Designing a minibinder against a Bacillus RNA 2',3'-cyclic phosphodiesterase

The target is RNA 2',3'-cyclic phosphodiesterase from Bacillus: MSHHYFFAVPLPPRTKKVIKEKCDQLSNILPFHKWVHIEDYHITLAFLGGIELAKVEQAILEMSSPLQKLTPFSLSLHSFGTFGKPSQPRIFWVGIEKNQFLHQTRSIVFESCEKVGFQLETRPFSPHITVARKWRGTENFDSHLLKEAELSDNFIVDRVVLYQTHLDRIPKYEVIETITFNK

The starting minibinder is: MILQYEGLNHDEFEDAVDFYSPLDTDTLRRARAYAARKALEAEARGDDKAEYNRYARTFNTLDLILSVRQ

Predicted structure:
């Protein structure tokens, strides 16, 4: 039986609540097909897809020591954005202010996965928190609708998690493993 | 069965799940079988890694969806 896994930065409950409250307000005026469940918000670092856990465990062994040497750092949420056609976006997300330590964290995870034989997505890392999918409005998406949709919060990143995807439940992501930074 | 493949974006995976999940189980089973056949044909030719990866990813996504429908 195959399972789907990915490495991510988890969000603290307070940060998830801040995002959810704003998304609830926006969902009244932004007809996206699907809004992400509050407990499933995250920042993906490396998506592994369907794979045997044993290979994922090799990647965990490789990344653990370098990740454990990192010092916790702060991330700040940035404004909302979209991927896909601007007039009919496929992905609606919360952005992350540029952060060299987040990119360092992702590089450790990505390189550790490649070292044990994963061949991962090669497009540049674009950190974001997906909150909705697929525009279904009768009119084109208009970014001016976001003028008053400012989002401000920060949180400490102190760990990387391995999530498993469960398509038969909501919330659908289960923490399988946690790698905690240096305190 | 897991078909090994290269490169997959998490948002693209979730888009594929959303696309396939409304389809009935018999349609999904046929799509999975088709994706498996096309992936193996591409592997046997050895001339188009991108074609192989597309079908292998599709197979694995459909296999996951079907695994929860029993």
């Amino acid at each position: 039986m195959s399972h789907h896994y990915f490495f991510a930065v988890p969000l603290p409950p307070r940060t998830k609540k801040v995002i959810k409250e704003k998304c609830d307000q926006l969902s009244n005026i932004l007809p996206f097909h699907k809004w992400v469940h509050i407990e499933d918000y995250h920042i993906t670092l490396a998506f592994l897809g369907g794979i045997e856990l044993a290979k994922v465990e090799q990647a965990i062994l490789e990344m653990s020591s370098p990740l454990q040497k990192l010092t916790p750092f702060s991330l700040s949420l940035h404004s909302f954005g979209t991927f896909g056609k601007p007039s009919q976006p496929r992905i609606f997300w919360v952005g992350i202010e540029k952060n060299q330590f987040l990119h360092q964290t992702r590089s450790i995870v990505f390189e550790s996965c490649e070292k044990v034989g994963f061949q991962l997505e090669t497009r540049p890392f674009s950190p974001h928190i997906t909150v909705a999918r697929k525009w279904r409005g009768t009119e084109n998406f208009d970014s001016h609708l976001l003028k008053e949709a400012e989002l401000s919060d920060n949180f400490i990143v102190d760990r990387v998690v391995l999530y498993q995807t469960h398509l038969d439940r909501i919330p659908k992501y289960e923490v399988i493993e946690t790698i905690t930074f240096n305190k | 069965m897991i078909l090994q493949y290269e490169g997959l974006n998490h948002d693209e995976f979730e888009d594929a799940v959303d696309f396939y999940s409304p389809l009935d189980t018999d349609t999904l089973r046929r799509a999975r079988a088709y994706a498996a056949r096309k992936a193996l044909e591409a592997e046997a030719r050895g001339d188009d890694k991108a074609e192989y990866n597309r079908y292998a990813r599709t197979f694995n996504t459909l296999d996951l969806i079907l695994s929860v429908r029993q």

Every structure and effect described here is a computed prediction, not a measurement.

Round 1. E14R/D15L changes two acids in the binder's first helix. E14 lies against target R133 and bonds to K172 and Y173, while D15 forms a salt bridge with target R90. The modelled interface deteriorates sharply, and the starting design stays. The variant cannot be placed reliably, plausibly because it removes negative charge and adds positive charge opposite basic residues.

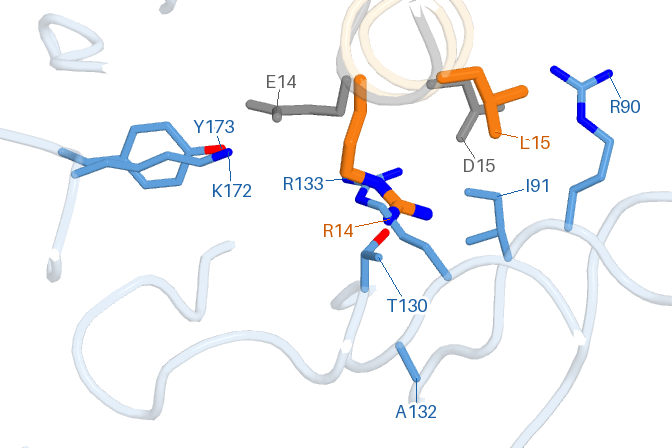
E14R/D15L is laid onto the earlier pose near target R90, R133, K172 and Y173, with old side chains gray, new ones orange and target residues blue. Dashes in these pictures mark polar contacts in a single prediction; the text follows the consensus of the predictions, so the two can differ.

Round 2. L8Y/N60G changes a loop leucine resting on target F47 and a third-helix asparagine that grazes target H4. The pair is expected to enhance affinity and is carried forward. Y8 still meets F47, and G60 remains marginal. An aromatic partner may suit F47, but the similar contacts do not establish which change helps.

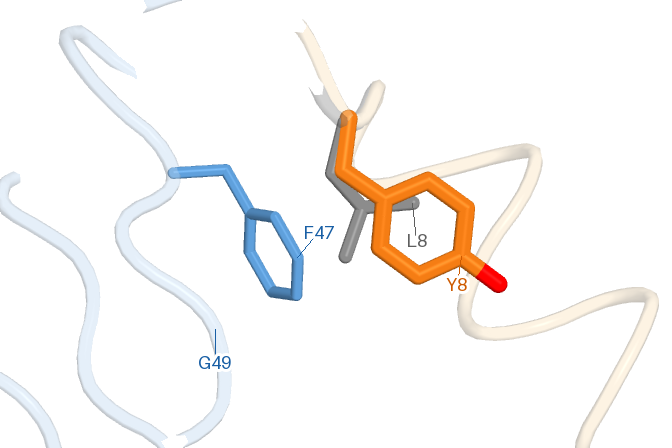
L8Y is shown with target F47 and G49.

Round 3. Y5A/F13M replaces loop residue Y5, which hydrogen-bonds to the backbone of target G50, and first-helix F13, which sits against target H4 and F47. A large reduction in affinity is predicted, and both changes are dropped. A5 has no stable contact, M13 only brushes H4, and the binder shifts, losing the packing of its H10 against target T44. Removing both rings probably leaves this side poorly supported.

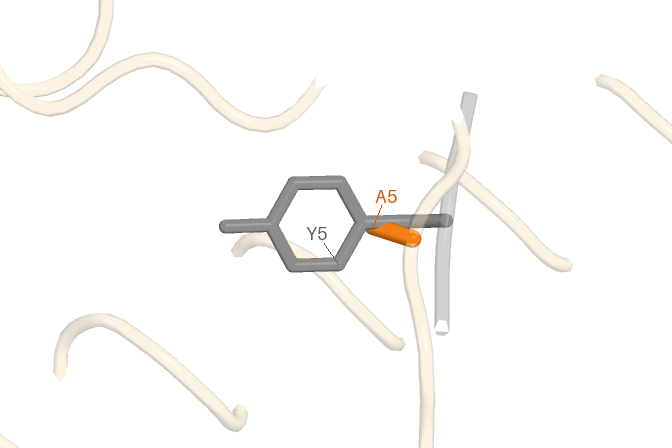
Y5A is shown with the old binder laid onto the new pose and no target residue close enough to draw.

Round 4. Y8L/H10R restores the loop leucine beside target F47 and replaces first-helix H10, which nestles against target F6, T44 and F47 and hydrogen-bonds to T44 and Y173. The modelled interface deteriorates, so neither change is kept. L8 and R10 preserve these contacts, and R10 adds a bond to target H42. Contacts do not explain the loss, which could reflect undoing L8Y or placing a charge among aromatic rings.

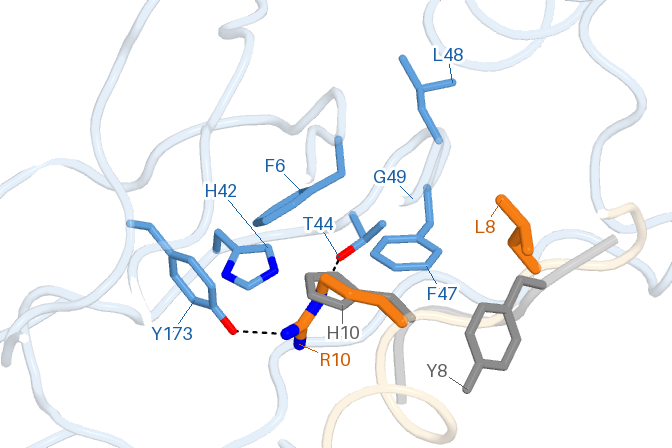
Y8L/H10R is shown with target F6, H42, T44, F47 and Y173.

Round 5. D11V/D15A removes two first-helix acids. D11 touches target I91 and hydrogen-bonds to H128 and T130, and D15 pairs with target R90. This is expected to reduce affinity and is set aside. V11 contacts target F83 and I91 but cannot make the hydrogen bonds, and A15 hardly reaches R90. The added nonpolar contact apparently fails to repay the polar losses.

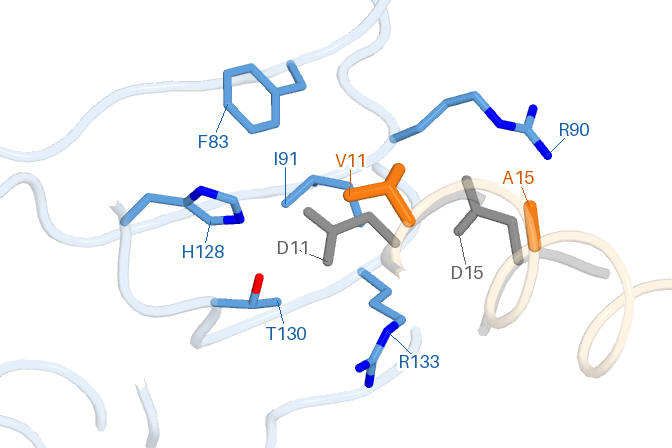
D11V/D15A is shown with target F83, R90, I91, H128 and T130.

Round 6. D11S/E12Q alters the same partner of target H128 and T130, along with its neighbour E12, which forms a salt bridge with target R123. Predicted affinity falls, and the best design so far stands. S11 keeps only the I91 contact, Q12 holds R123 by a neutral hydrogen bond, and binder G7 loses its backbone bond to target Q119. Polarity without charge seems insufficient for this pair.

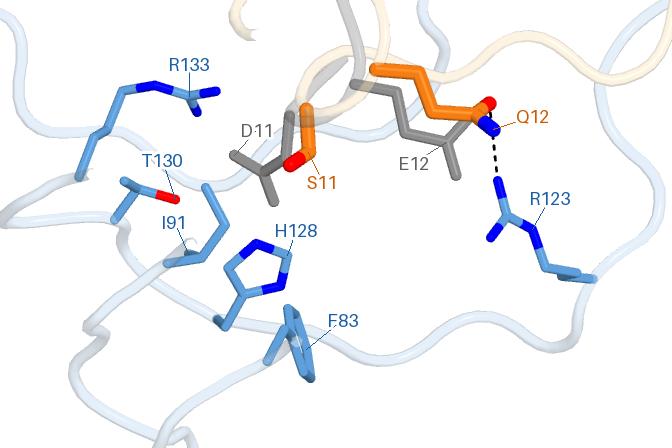
D11S/E12Q is shown with target I91, R123, H128 and T130.

Round 7. D11R/E12G again replaces the acids that engage target H128, T130 and R123. The modelled interface deteriorates severely, and the variant is discarded. No dependable binding geometry emerges. Arginine is probably too large and wrongly charged for a site near target R90 and R133, while glycine gives up a salt bridge and may loosen the helix.

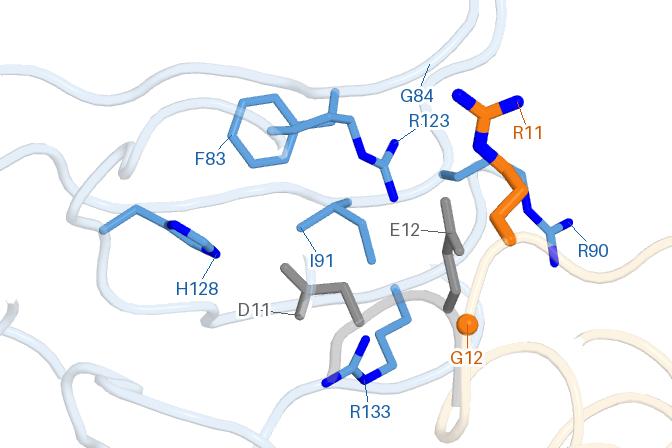
D11R/E12G is laid onto the earlier pose near target R90, R123, H128 and R133.

Round 8. E6V/F13Y changes a loop glutamate touching target Q119 and the phenylalanine against target H4 and F47. The pair is expected to reduce affinity and is not retained. Both positions keep their partners, and Y13 adds a hydrogen bond to H4, so the contacts offer no clear cause.

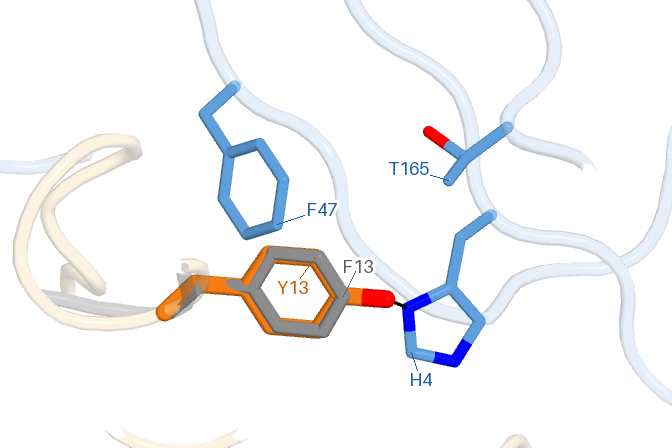
F13Y is shown with target H4, F47 and T165.

Round 9. Q4H/F13W replaces a loop glutamine at the fringe of target K55 and enlarges the ring beside target H4 and F47. Predicted affinity is essentially unchanged, and neither change is adopted. The binder's new histidine meets target I51, while W13 keeps its partners and reaches target T165. There seems to be room for a larger ring, without evident benefit.

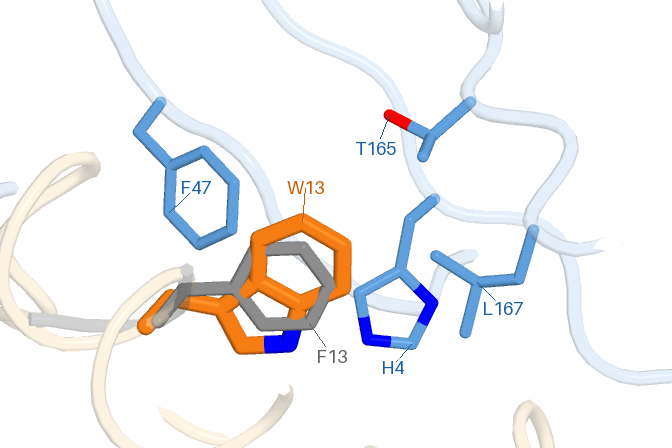
F13W is shown with target H4, F47, T165 and L167.

Round 10. D15Y/L64V changes the acid paired with target R90 and a third-helix leucine against target H4 and L167. The modelled interface holds level, leaving the best design so far in place. Y15 lies along target R90 and K134, and V64 keeps the leucine's partners. Binder D18 still touches target K34 but loses that salt bridge. Tyrosine's contact with the long basic side chains may offset the lost charge pairing.

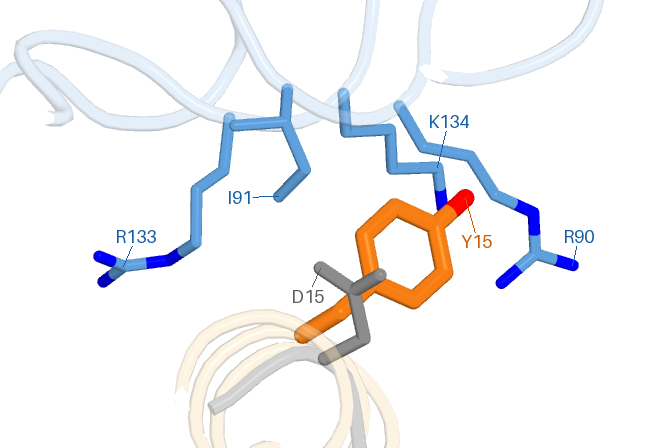
D15Y is shown with target R90, I91, R133 and K134.

Round 11. E6R/D15E reverses the charge of the loop residue touching target Q119 and lengthens the acid facing target R90. The modelled interface improves, and both changes are carried forward. R6 adds contact with target T122 and a hydrogen bond to the backbone of L120. E15 keeps the salt bridge and also rests against R90 and I91. Greater reach may help at either position.

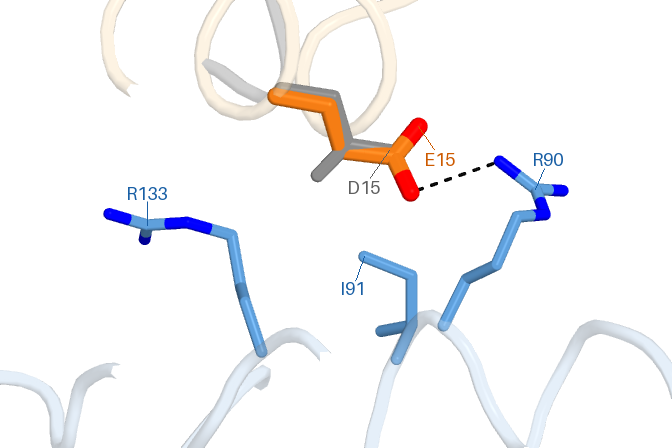
D15E is shown with target R90, I91 and R133.

Round 12. F13I/E15R replaces the ring against target H4 and F47 and the glutamate that engages target R90 and I91. Affinity is expected to drop steeply, so the round 11 design stays. The model finds no trustworthy placement. Repulsion between R15 and R90 is a likely cause, although the branched isoleucine may contribute.

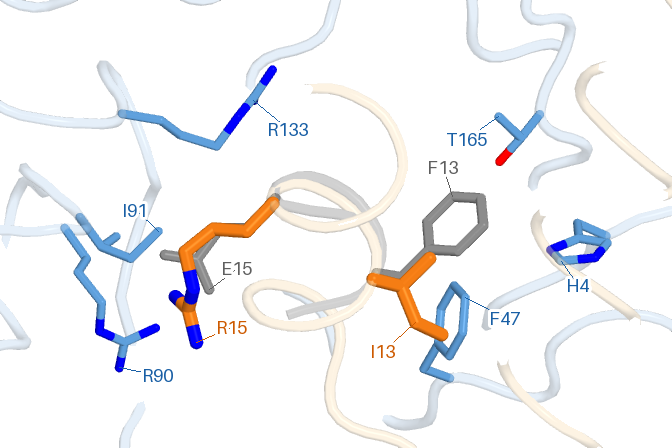
F13I/E15R is laid onto the earlier pose near target H4, F47, R90 and I91.

Round 13. N9S/R57F changes a loop asparagine that skims target E121 and R123 and a third-helix arginine with no lasting target contact. The pair is expected to enhance affinity and joins the best design so far. S9 remains peripheral, and F57 does not engage the target. However, binder Q4 now meets target I51, Y5 takes over from Y8 against target F47, and the G7 backbone bonds to target R123. The benefit is probably indirect, through a resettled loop.

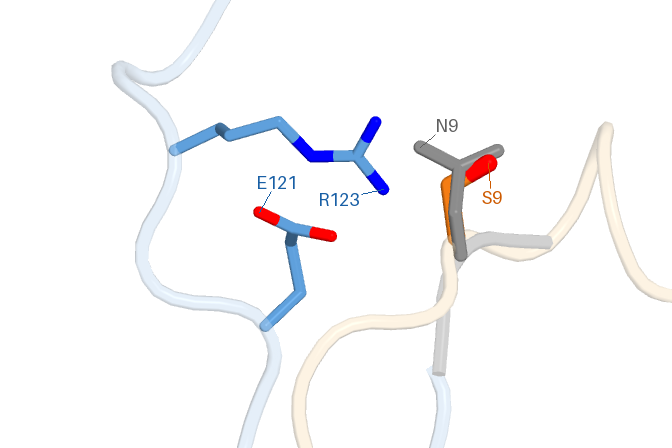
N9S is shown with target E121 and R123.

Round 14. D26A/A31E changes two second-helix residues, neither in sustained contact with the target. No appreciable effect on affinity is predicted, and the pair is left out. The replacements also stay clear of the target, which probably explains the indifference.

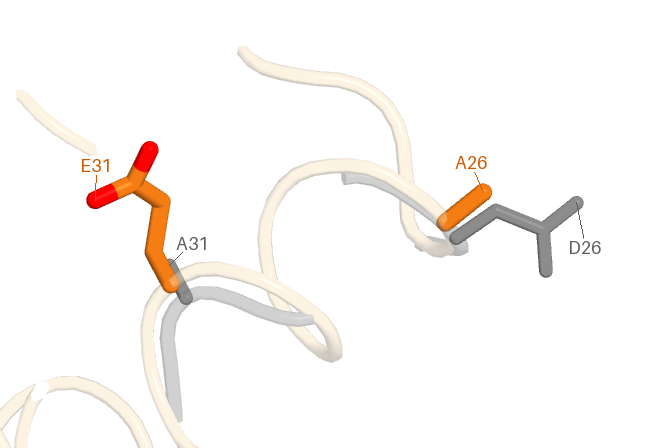
D26A/A31E is shown with no target residue close enough to draw.

Round 15. H10F/V68R replaces the histidine that sits among target F6, F47 and Y173, now bonded to H42 and T44, and a third-helix valine touching target D168. The modelled interface deteriorates, and both changes are dropped. F10 fills the site but makes no hydrogen bonds, while R68 gains a salt bridge with D168. Together with round 4, this suggests that the site prefers a compact ring that can also hydrogen-bond.

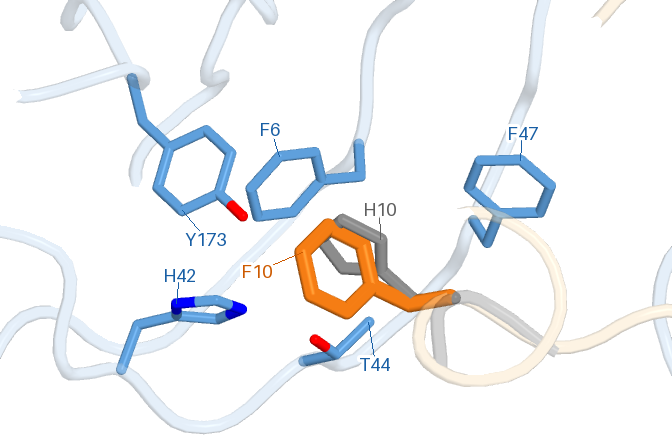
H10F is shown with target F6, H42, T44, F47 and Y173.

Round 16. E12D/V68A shortens the acid that pairs with target R123, close to the like-charged E121, and trims the valine at target D168. Predicted affinity stays about level, and the variant is not taken up. D12 bridges target R90 as well as R123 but remains near E121, and A68 touches target L167 instead. Either acid appears adequate at position 12.

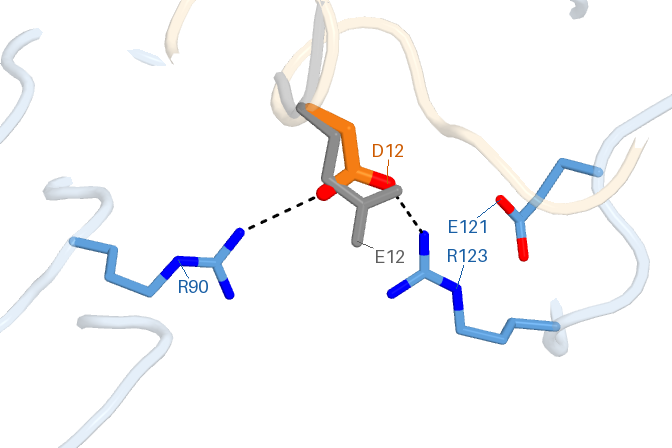
E12D is shown with target R90, E121 and R123.

Round 17. F13S/Y55H removes the ring against target H4 and F47 and changes a third-helix tyrosine with no persistent target contact. The modelled interface is little changed, so the round 13 design stands. S13 still touches F47, H55 stays unengaged, and the backbone of binder G60 bonds to target H4. That bond may compensate, and a ring at position 13 appears dispensable in this setting.

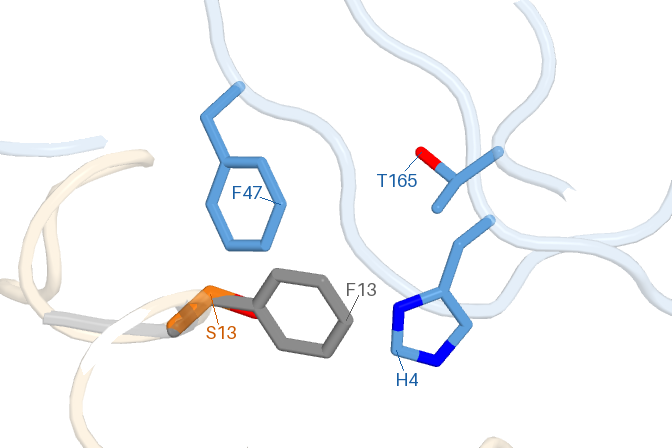
F13S is shown with target H4, F47 and T165.

The best design overall comes from round 13 and carries E6R/L8Y/N9S/D15E/R57F/N60G. Its interface is modelled with confidence, and its predicted affinity is far greater than that of the starting design. Its sequence is: MILQYRGYSHDEFEEAVDFYSPLDTDTLRRARAYAARKALEAEARGDDKAEYNRYAFTFGTLDLILSVRQ

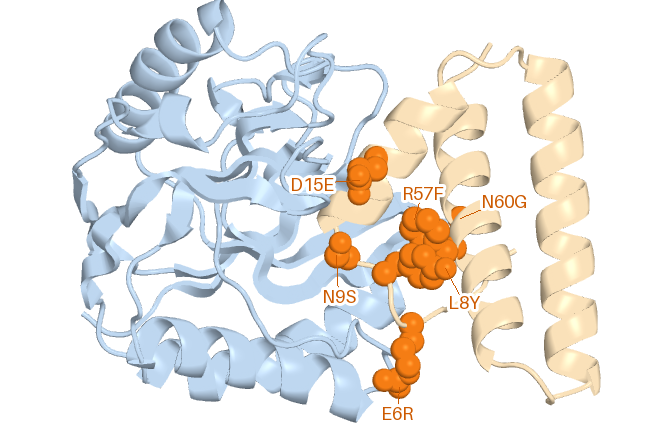
The final complex shows the target in pale blue, the binder in pale orange and side chains that differ from the start as orange spheres.

The predictions favor an acidic first helix facing the target's basic residues. Binder D11 hydrogen-bonds to target H128 and T130, an acid at 12 pairs with R123, E14 with K172, E15 with R90, and D18 with K34 and R133. Position 15 also appears to tolerate tyrosine. Histidine is favored at binder position 10, where it combines aromatic contact with hydrogen bonds to target H42 and T44.

Around this core, the favored binder loop places I2 and Q4 at target I51, Y5 at F47, and the long, basic R6 at Q119 and T122, with a salt bridge to E114. Nonpolar binder residues V17 and L64 cover target L167. Binder position 13 accepts phenylalanine, tryptophan or serine, although pairs containing methionine, isoleucine or tyrosine there fare worse.

The predictions argue against arginine at binder positions 11, 14 and 15, against replacing H10 or D11, and against removing the Y5 and F13 rings together. Since all changes come in pairs, these preferences are inferences, and an extra hydrogen bond or salt bridge does not by itself signal a better design.